Client: The target is a bacterial pentapeptide repeat protein.

Target sequence: MNIPEILSRYAAGQRDFRNINLIAANLRSVNLSGADLSGADLRGANLTKANFSHVNLSKAVLTGANLTETNLTSANLSDIDLNNVNLNLARLNGTIMPNGISSSLISK

Starting minibinder sequence: SPKPMTIKDVAKIAIQRGKEGLSPEEIAEKLAKLFKEFLRKFKSPKELAKALQEEIKKMEFESPEDRKFLEKFAKYLAKQGKGSPMWKEVLQ

Co-folded model of the target and the binder:
């Protein structure tokens, strides 16, 4: 499934994209808010400025992904490895972090 | 659990990083840091370059610019020796 098809299905109301292969995908500035991307392979994907608020990314593989300025408000990042993931300027309000704890409880 | 990487995946990542303005050198160094376990399957940067060159023959590209960039990247790798910074990182 290519990116135009994903966006078309999302616009039609589909939210289930579990285990999708998105390696090296250009998702810059796309809106997939509320999507279920659990188990997705996002290695090397460009997610800069994307709206991923309320996205389920649990168990996703994000090695080398660029999440600069990505909106991850209330997203679920449980069970992922954030080493080698660029989160510069990402919005993490209420985000569930890999340890399962909300980012709003993690200061400093 | 993540599926094993392929040489096609590396090619796609290189193209995407090139579109973001990274040079072949910067891409090689990032791939070496991020995906060293996969890259260790090759004996040298030249062997990696050969694998990429063979993959280019099989790939469908969204644009001629993507193919040209990947060819440029493969040529860059073909000039690197086993003592290059990128390959030292692979072997760490």
């Amino acid at each position: 499934m290519n990116i135009p098809e994903i966006l078309s299905r999302y616009a039609a109301g589909q939210r289930d994209f579990r285990n999708i292969n998105l390696i090296a995908a250009n998702l810059r500035s796309v809106n997939l808010s509320g999507a279920d991307l659990s188990g997705a392979d996002l290695r090397g994907a460009n997610l800069t400025k994307a709206n991923f608020s309320h996205v389920n990314l649990s168990k996703a593989v994000l090695t080398g992904a660029n999440l600069t300025e990505t909106n991850l408000t209330s997203a679920n990042l449980s069970d992922i490895d954030l080493n080698n993931v660029n989160l510069n300027l990402a919005r993490l309000n209420g985000t569930i972090m890999p340890n399962g704890i909300s980012s709003s409880l993690i200061s400093k | 659990s993540p599926k094993p990487m392929t040489i096609k995946d590396v090619a796609k990542i290189a193209i995407q990083r090139g579109k973001e303005g990274l040079s072949p050198e910067e891409i090689a160094e990032k791939l070496a840091k991020l995906f060293k376990e996969f890259l260790r399957k090759f004996k040298s940067p030249k062997e990696l370059a050969k694998a990429l060159q063979e993959e280019i023959k099989k790939m469908e590209f969204e644009s001629p610019e993507d193919r040209k960039f990947l060819e440029k990247f493969a040529k860059y790798l073909a000039k690197q020796g086993k003592g290059s910074p990128m390959w030292k990182e692979v072997l760490q």

Consultant: All structures and binding effects discussed here are computed predictions, not measurements.

Client: Imagine the binder with just F to P at position 35. How would its affinity compare?

Consultant: Predicted affinity is far lower, so the starting design remains our baseline. In a binder loop, F35 rests against target R43 and T63. Proline only grazes T63, and neighbouring L34 loses target G64 and N84. The aromatic ring probably helps seat this whole stretch.

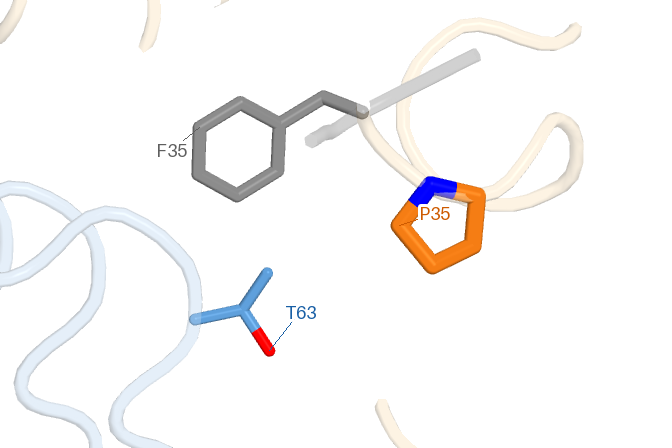
F to P at position 35 beside target T63, with the old binder overlaid on the new pose, the old side chain gray, the new one orange and target residues blue. Dashes in these pictures mark polar contacts in a single prediction; the discussion ignores those that don't recur across predictions.

Client: Does V to A at position 10 tend to improve or spoil binding?

Consultant: It is predicted to do neither, and the baseline stays. Neither residue makes lasting contact with the target from this spot in helix 1, which may explain the tolerance.

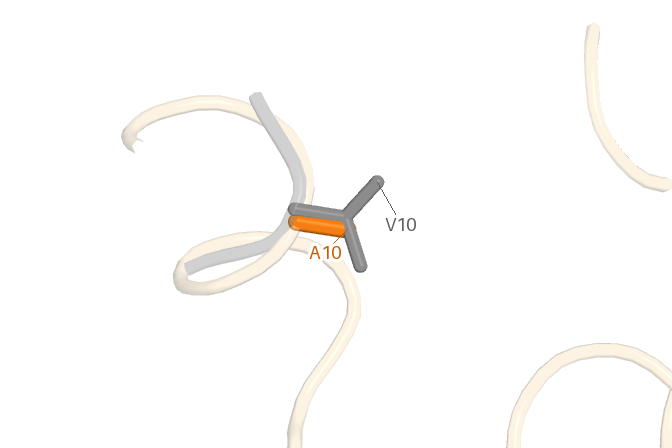
V to A at position 10, with no target residue near enough to draw.

Client: What is the effect of Q to M at position 16?

Consultant: Positive, in the prediction. Q16, in helix 1, lies against target N46. Methionine keeps that contact and adds target N26, although binder E20 stops nestling against N46. A flexible, nonpolar side chain seems to fit well across these asparagines. M16 joins the baseline.

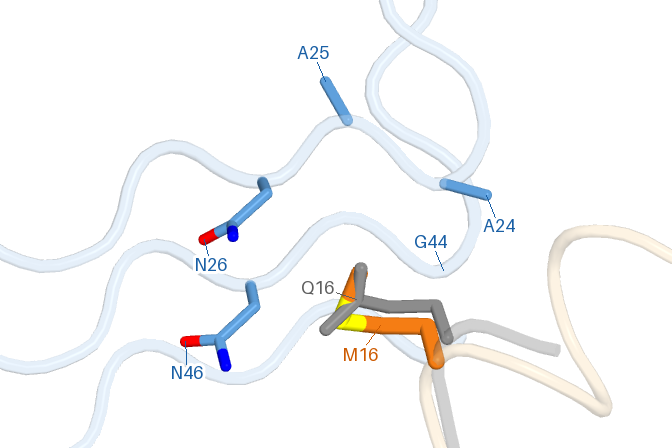
Q to M at position 16, with target A24, A25, N26, G44 and N46.

Client: I'm thinking about K to P at position 12. Worth it?

Consultant: Probably not; binding is predicted to fall, so K12 stays. Lysine only brushes target A24, while proline sits more closely against it. But proline lacks the backbone NH that a helix uses for hydrogen bonding, and strain in helix 1 plausibly outweighs the closer contact.

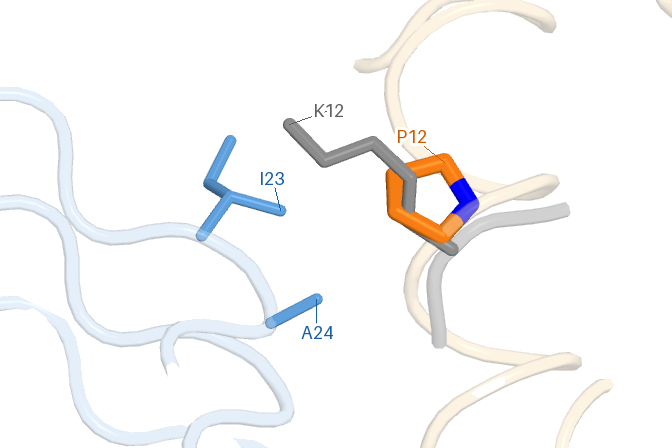
K to P at position 12, with target I23 and A24.

Client: Tell me whether K to R at position 3 affects binding.

Consultant: It seems to: modelled binding improves, and R3 enters the baseline. Both versions of this loop residue make a backbone hydrogen bond to target R43. Arginine also brings its positive charge near R43, which would ordinarily be unfavorable, so the contacts do not explain the gain.

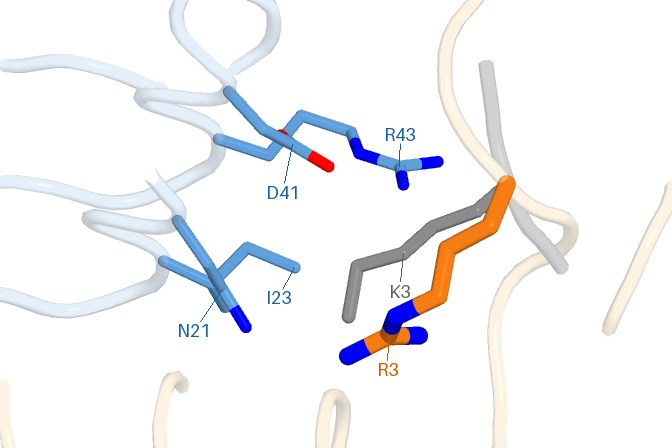
K to R at position 3, with target N21, I23, D41 and R43.

Client: Suppose a step combines R to E at position 3 with M to D at position 5. How does affinity compare?

Consultant: It is expected to be far lower, and neither substitution is kept. In the baseline, binder R3 bonds to target R43 through the backbone, and binder M5 leans on that same arginine. Acidic residues might look like natural partners for it, yet this variant has no reliably predicted placement. Its contacts cannot be read, and neither substitution can be blamed alone.

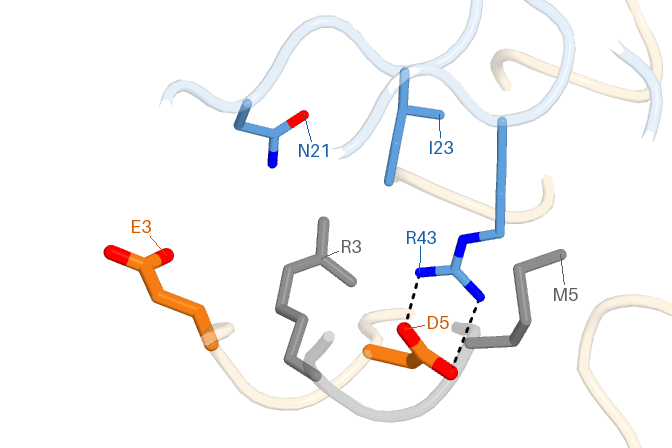
R to E at position 3 and M to D at position 5, with target N21, I23 and R43.

Client: Would E to H at position 20 help or harm binding?

Consultant: It harms predicted binding greatly, so E20 stays. Histidine preserves the hydrogen bond from helix 1 to target N46 and even adds packing there. Elsewhere, binder M16 loses N46, binder R17 loses its hydrogen bond to the backbone of target G44, and the charge of binder R3 moves away from target R43. The losses along the helix are the likelier cost.

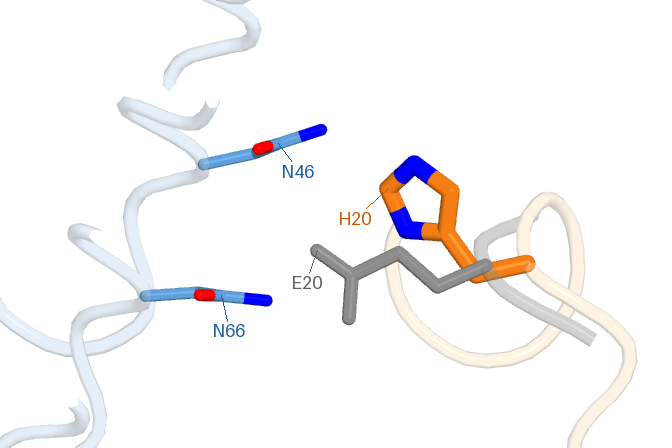
E to H at position 20, with target N46 and N66.

Client: Briefly, what is the effect of M to Y at position 16?

Consultant: Strongly negative, as computed, and the baseline keeps M16. Here methionine lies against target A24, N26 and N46, whereas tyrosine merely skims A24, A25 and N26. Binder R17 also loses its packing against target G44, and binder E20 its hydrogen bond to target N46. The rigid ring may be too bulky to let the helix settle.

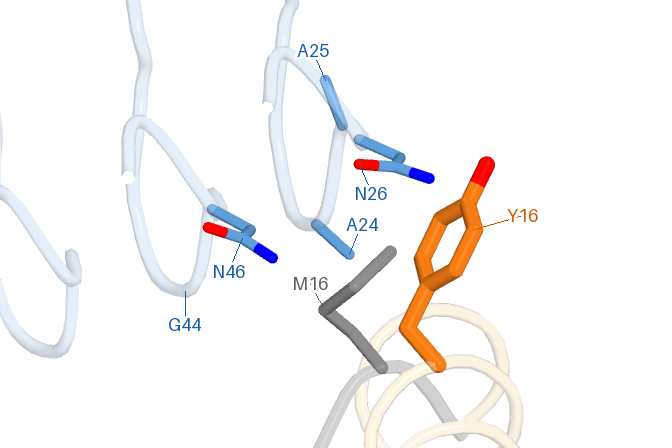
M to Y at position 16, with target A24, A25, N26, G44 and N46.

Client: Is M to P at position 5 worth making?

Consultant: Probably not; a large drop in binding is predicted, so M5 stays. Methionine rests on target R43, which proline hardly reaches. Binder I13 gains target A24, but binder L34 trades target G64 and N84 for R43, and the charge of binder R3 is no longer near R43. Shortening the side chain and stiffening the loop appear to shift the wider interface.

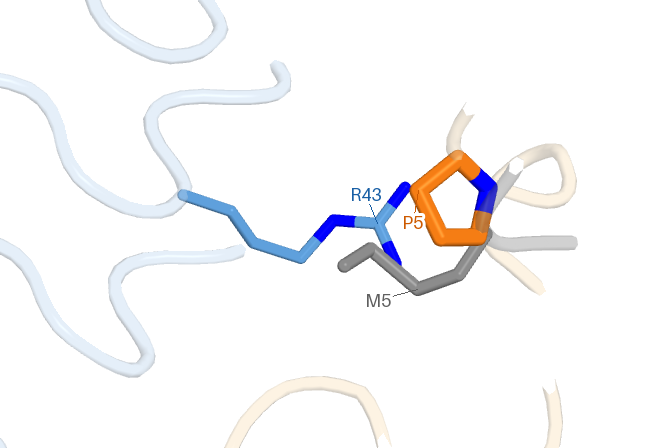
M to P at position 5, with target R43.

Client: Does L to M at position 34 affect binding?

Consultant: It doesn't appear to in the predictions, and the baseline is unchanged. From helix 2, leucine touches target T63, G64 and N84. Methionine retains G64 and N84, suggesting that this position can do without T63.

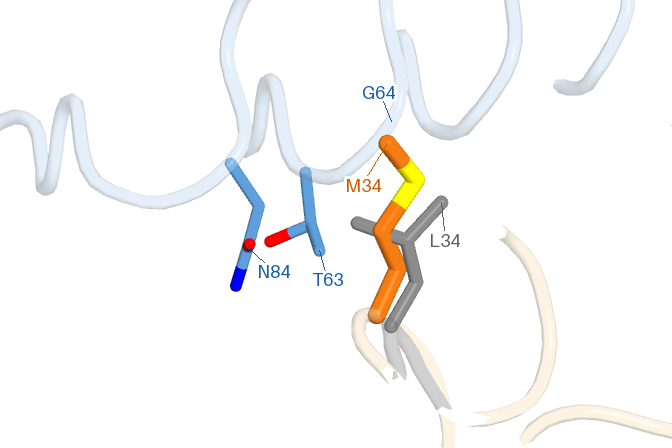
L to M at position 34, with target T63, G64 and N84.

Client: Picture the baseline with only E to Y at position 20. Where does affinity land?

Consultant: Far lower, by prediction, so the substitution is dropped. Tyrosine hydrogen-bonds to target N46, as glutamate does, and also presses against it. However, binder R17 loses both its hydrogen bond and its packing at target G44. As with histidine, bonding to N46 seems insufficient.

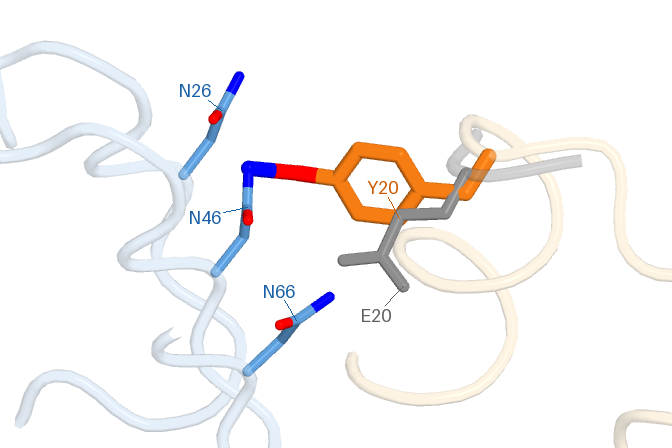
E to Y at position 20, with target N26, N46 and N66.

Client: Does E to N at position 20 improve binding or spoil it?

Consultant: It is predicted to spoil it badly, and E20 remains. The shorter asparagine gives up the hydrogen bond to target N46 and scarcely meets it, while binder R17 again lets go of target G44. Excess bulk therefore cannot be the whole explanation at this position.

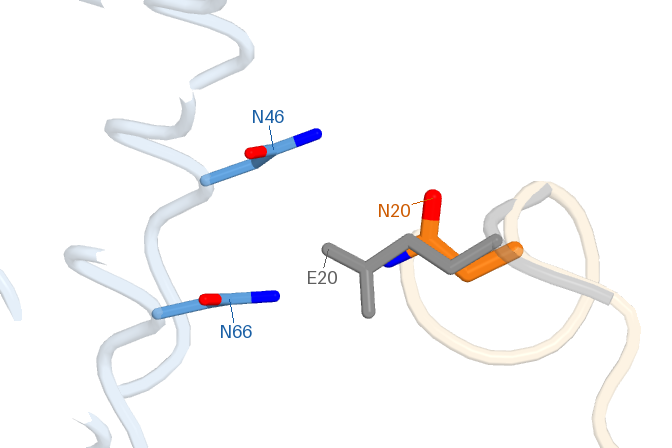
E to N at position 20, with target N46 and N66.

Client: What does L to D at position 34 do to binding?

Consultant: The predicted effect is positive, and D34 goes into the baseline. Aspartate keeps target G64 and N84 while giving up T63. Binder F35 gains G64, though binder R17 loses its packing against target G44. Methionine also gives up T63, without benefit, so the gain may come from a short polar residue suiting this spot and letting F35 settle closer.

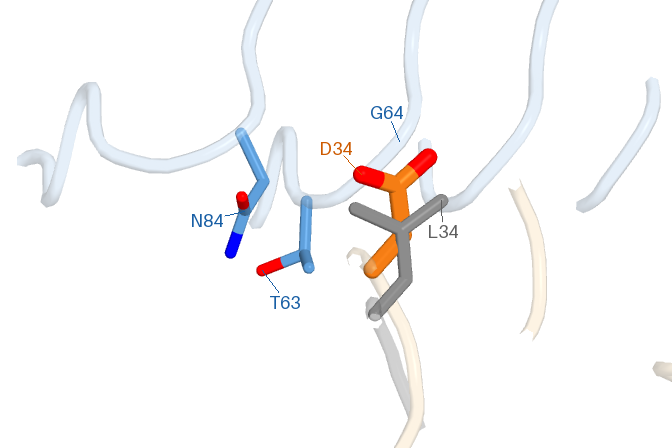
L to D at position 34, with target T63, G64 and N84.

Client: I'm considering V to A at position 10 together with I to T at position 27. Worth it?

Consultant: Probably, yes. A gain in binding is predicted, and both join the baseline. Neither position touches the target consistently, before or after, but binder R17 regains its packing against target G44. A subtle adjustment between the helices could be responsible. A10 alone is neutral in an earlier step, which hints at T27, in helix 2, or the combination, but no variant isolates T27.

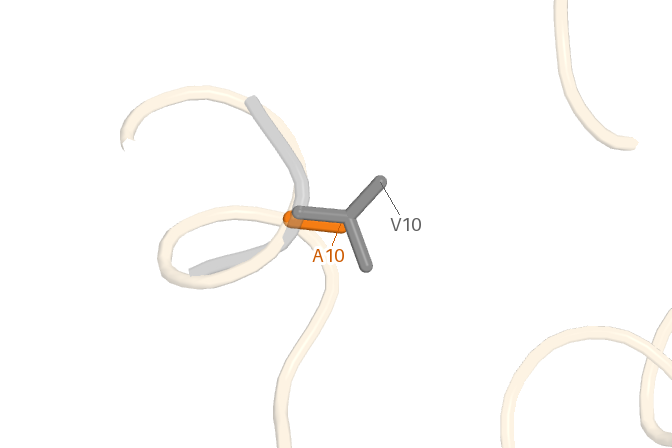
V to A at position 10 in the paired substitution, with no target residue near enough to draw.

Client: Tell me whether K to N at position 33 changes binding.

Consultant: Apparently not; computed binding is about the same, so K33 stays. Lysine, in helix 2, only grazes target N84, whereas asparagine makes a backbone hydrogen bond to it. A new bond may bring little when it replaces bonds to water.

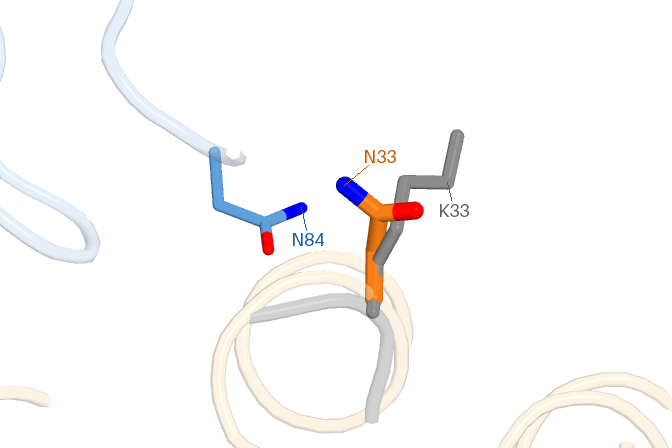
K to N at position 33, with target N84.

Client: Imagine E to I at position 20 as the sole difference from the baseline. How would affinity compare?

Consultant: Predicted affinity is far lower, and E20 is retained. In this baseline, glutamate hydrogen-bonds to target N46 and N66 and lies against N46. Isoleucine's side chain cannot form those bonds and hardly reaches N46. Binder R17 once more loses its bond and packing at target G44.

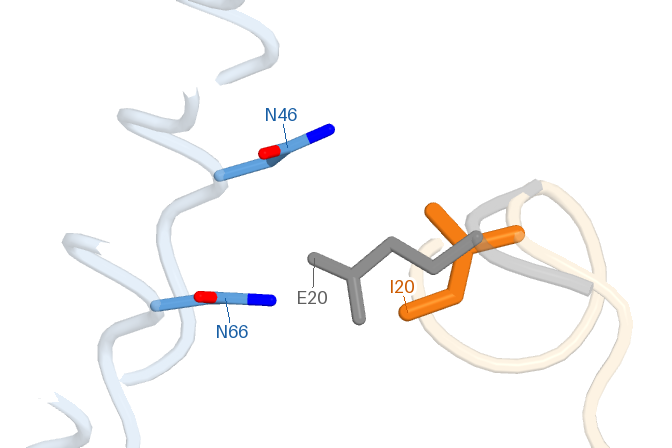
E to I at position 20, with target N46 and N66.

Client: Which design comes out best overall?

Consultant: The one carrying K to R at position 3, V to A at position 10, Q to M at position 16, I to T at position 27 and L to D at position 34. It is predicted to bind far better than the starting design, with a confidently modelled interface.

Final sequence: SPRPMTIKDAAKIAIMRGKEGLSPEETAEKLAKDFKEFLRKFKSPKELAKALQEEIKKMEFESPEDRKFLEKFAKYLAKQGKGSPMWKEVLQ

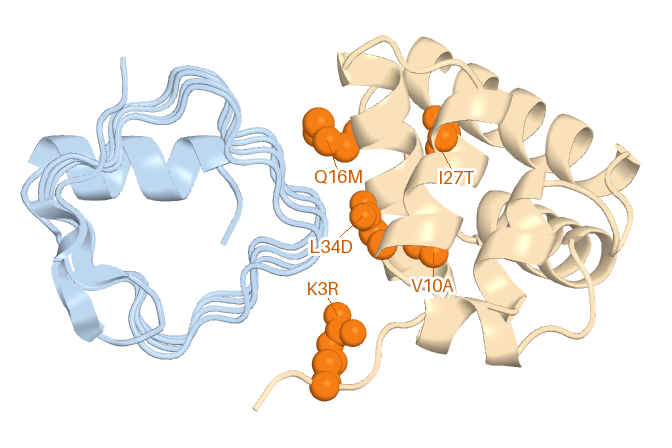
The whole final complex, with the target pale blue, the binder pale orange and the side chains that differ from the start as orange spheres.

Client: What does this target want from a binder?

Consultant: The predictions favor a helix laid across the target's loops. Binder D9 and I13 cover target I23, and I13 also meets target G44. At position 16, flexible methionine suits target N26 and N46 better than glutamine or tyrosine. Binder R17 hydrogen-bonds to the backbone of target G44 and G64, and binder E20 to target N46 and N66. Histidine, tyrosine, asparagine and isoleucine at position 20 all cost R17 its bond to G44, so glutamate's negative charge may help position that arginine, one helical turn away.

Around the helix, they favor phenylalanine at position 35 against target R43, T63 and G64, and small, polar aspartate at 34 against target G64 and N84. Binder P2 rests on target V61, while arginine at 3 and methionine at 5 are preferred beside target R43. Away from the interface, binder A10 and T27 are favored as a pair. The predictions argue against proline at 5, 12 or 35, acidic residues at 3 and 5 together, and gaining a local contact at the expense of the hydrogen bonds from binder R17 and E20.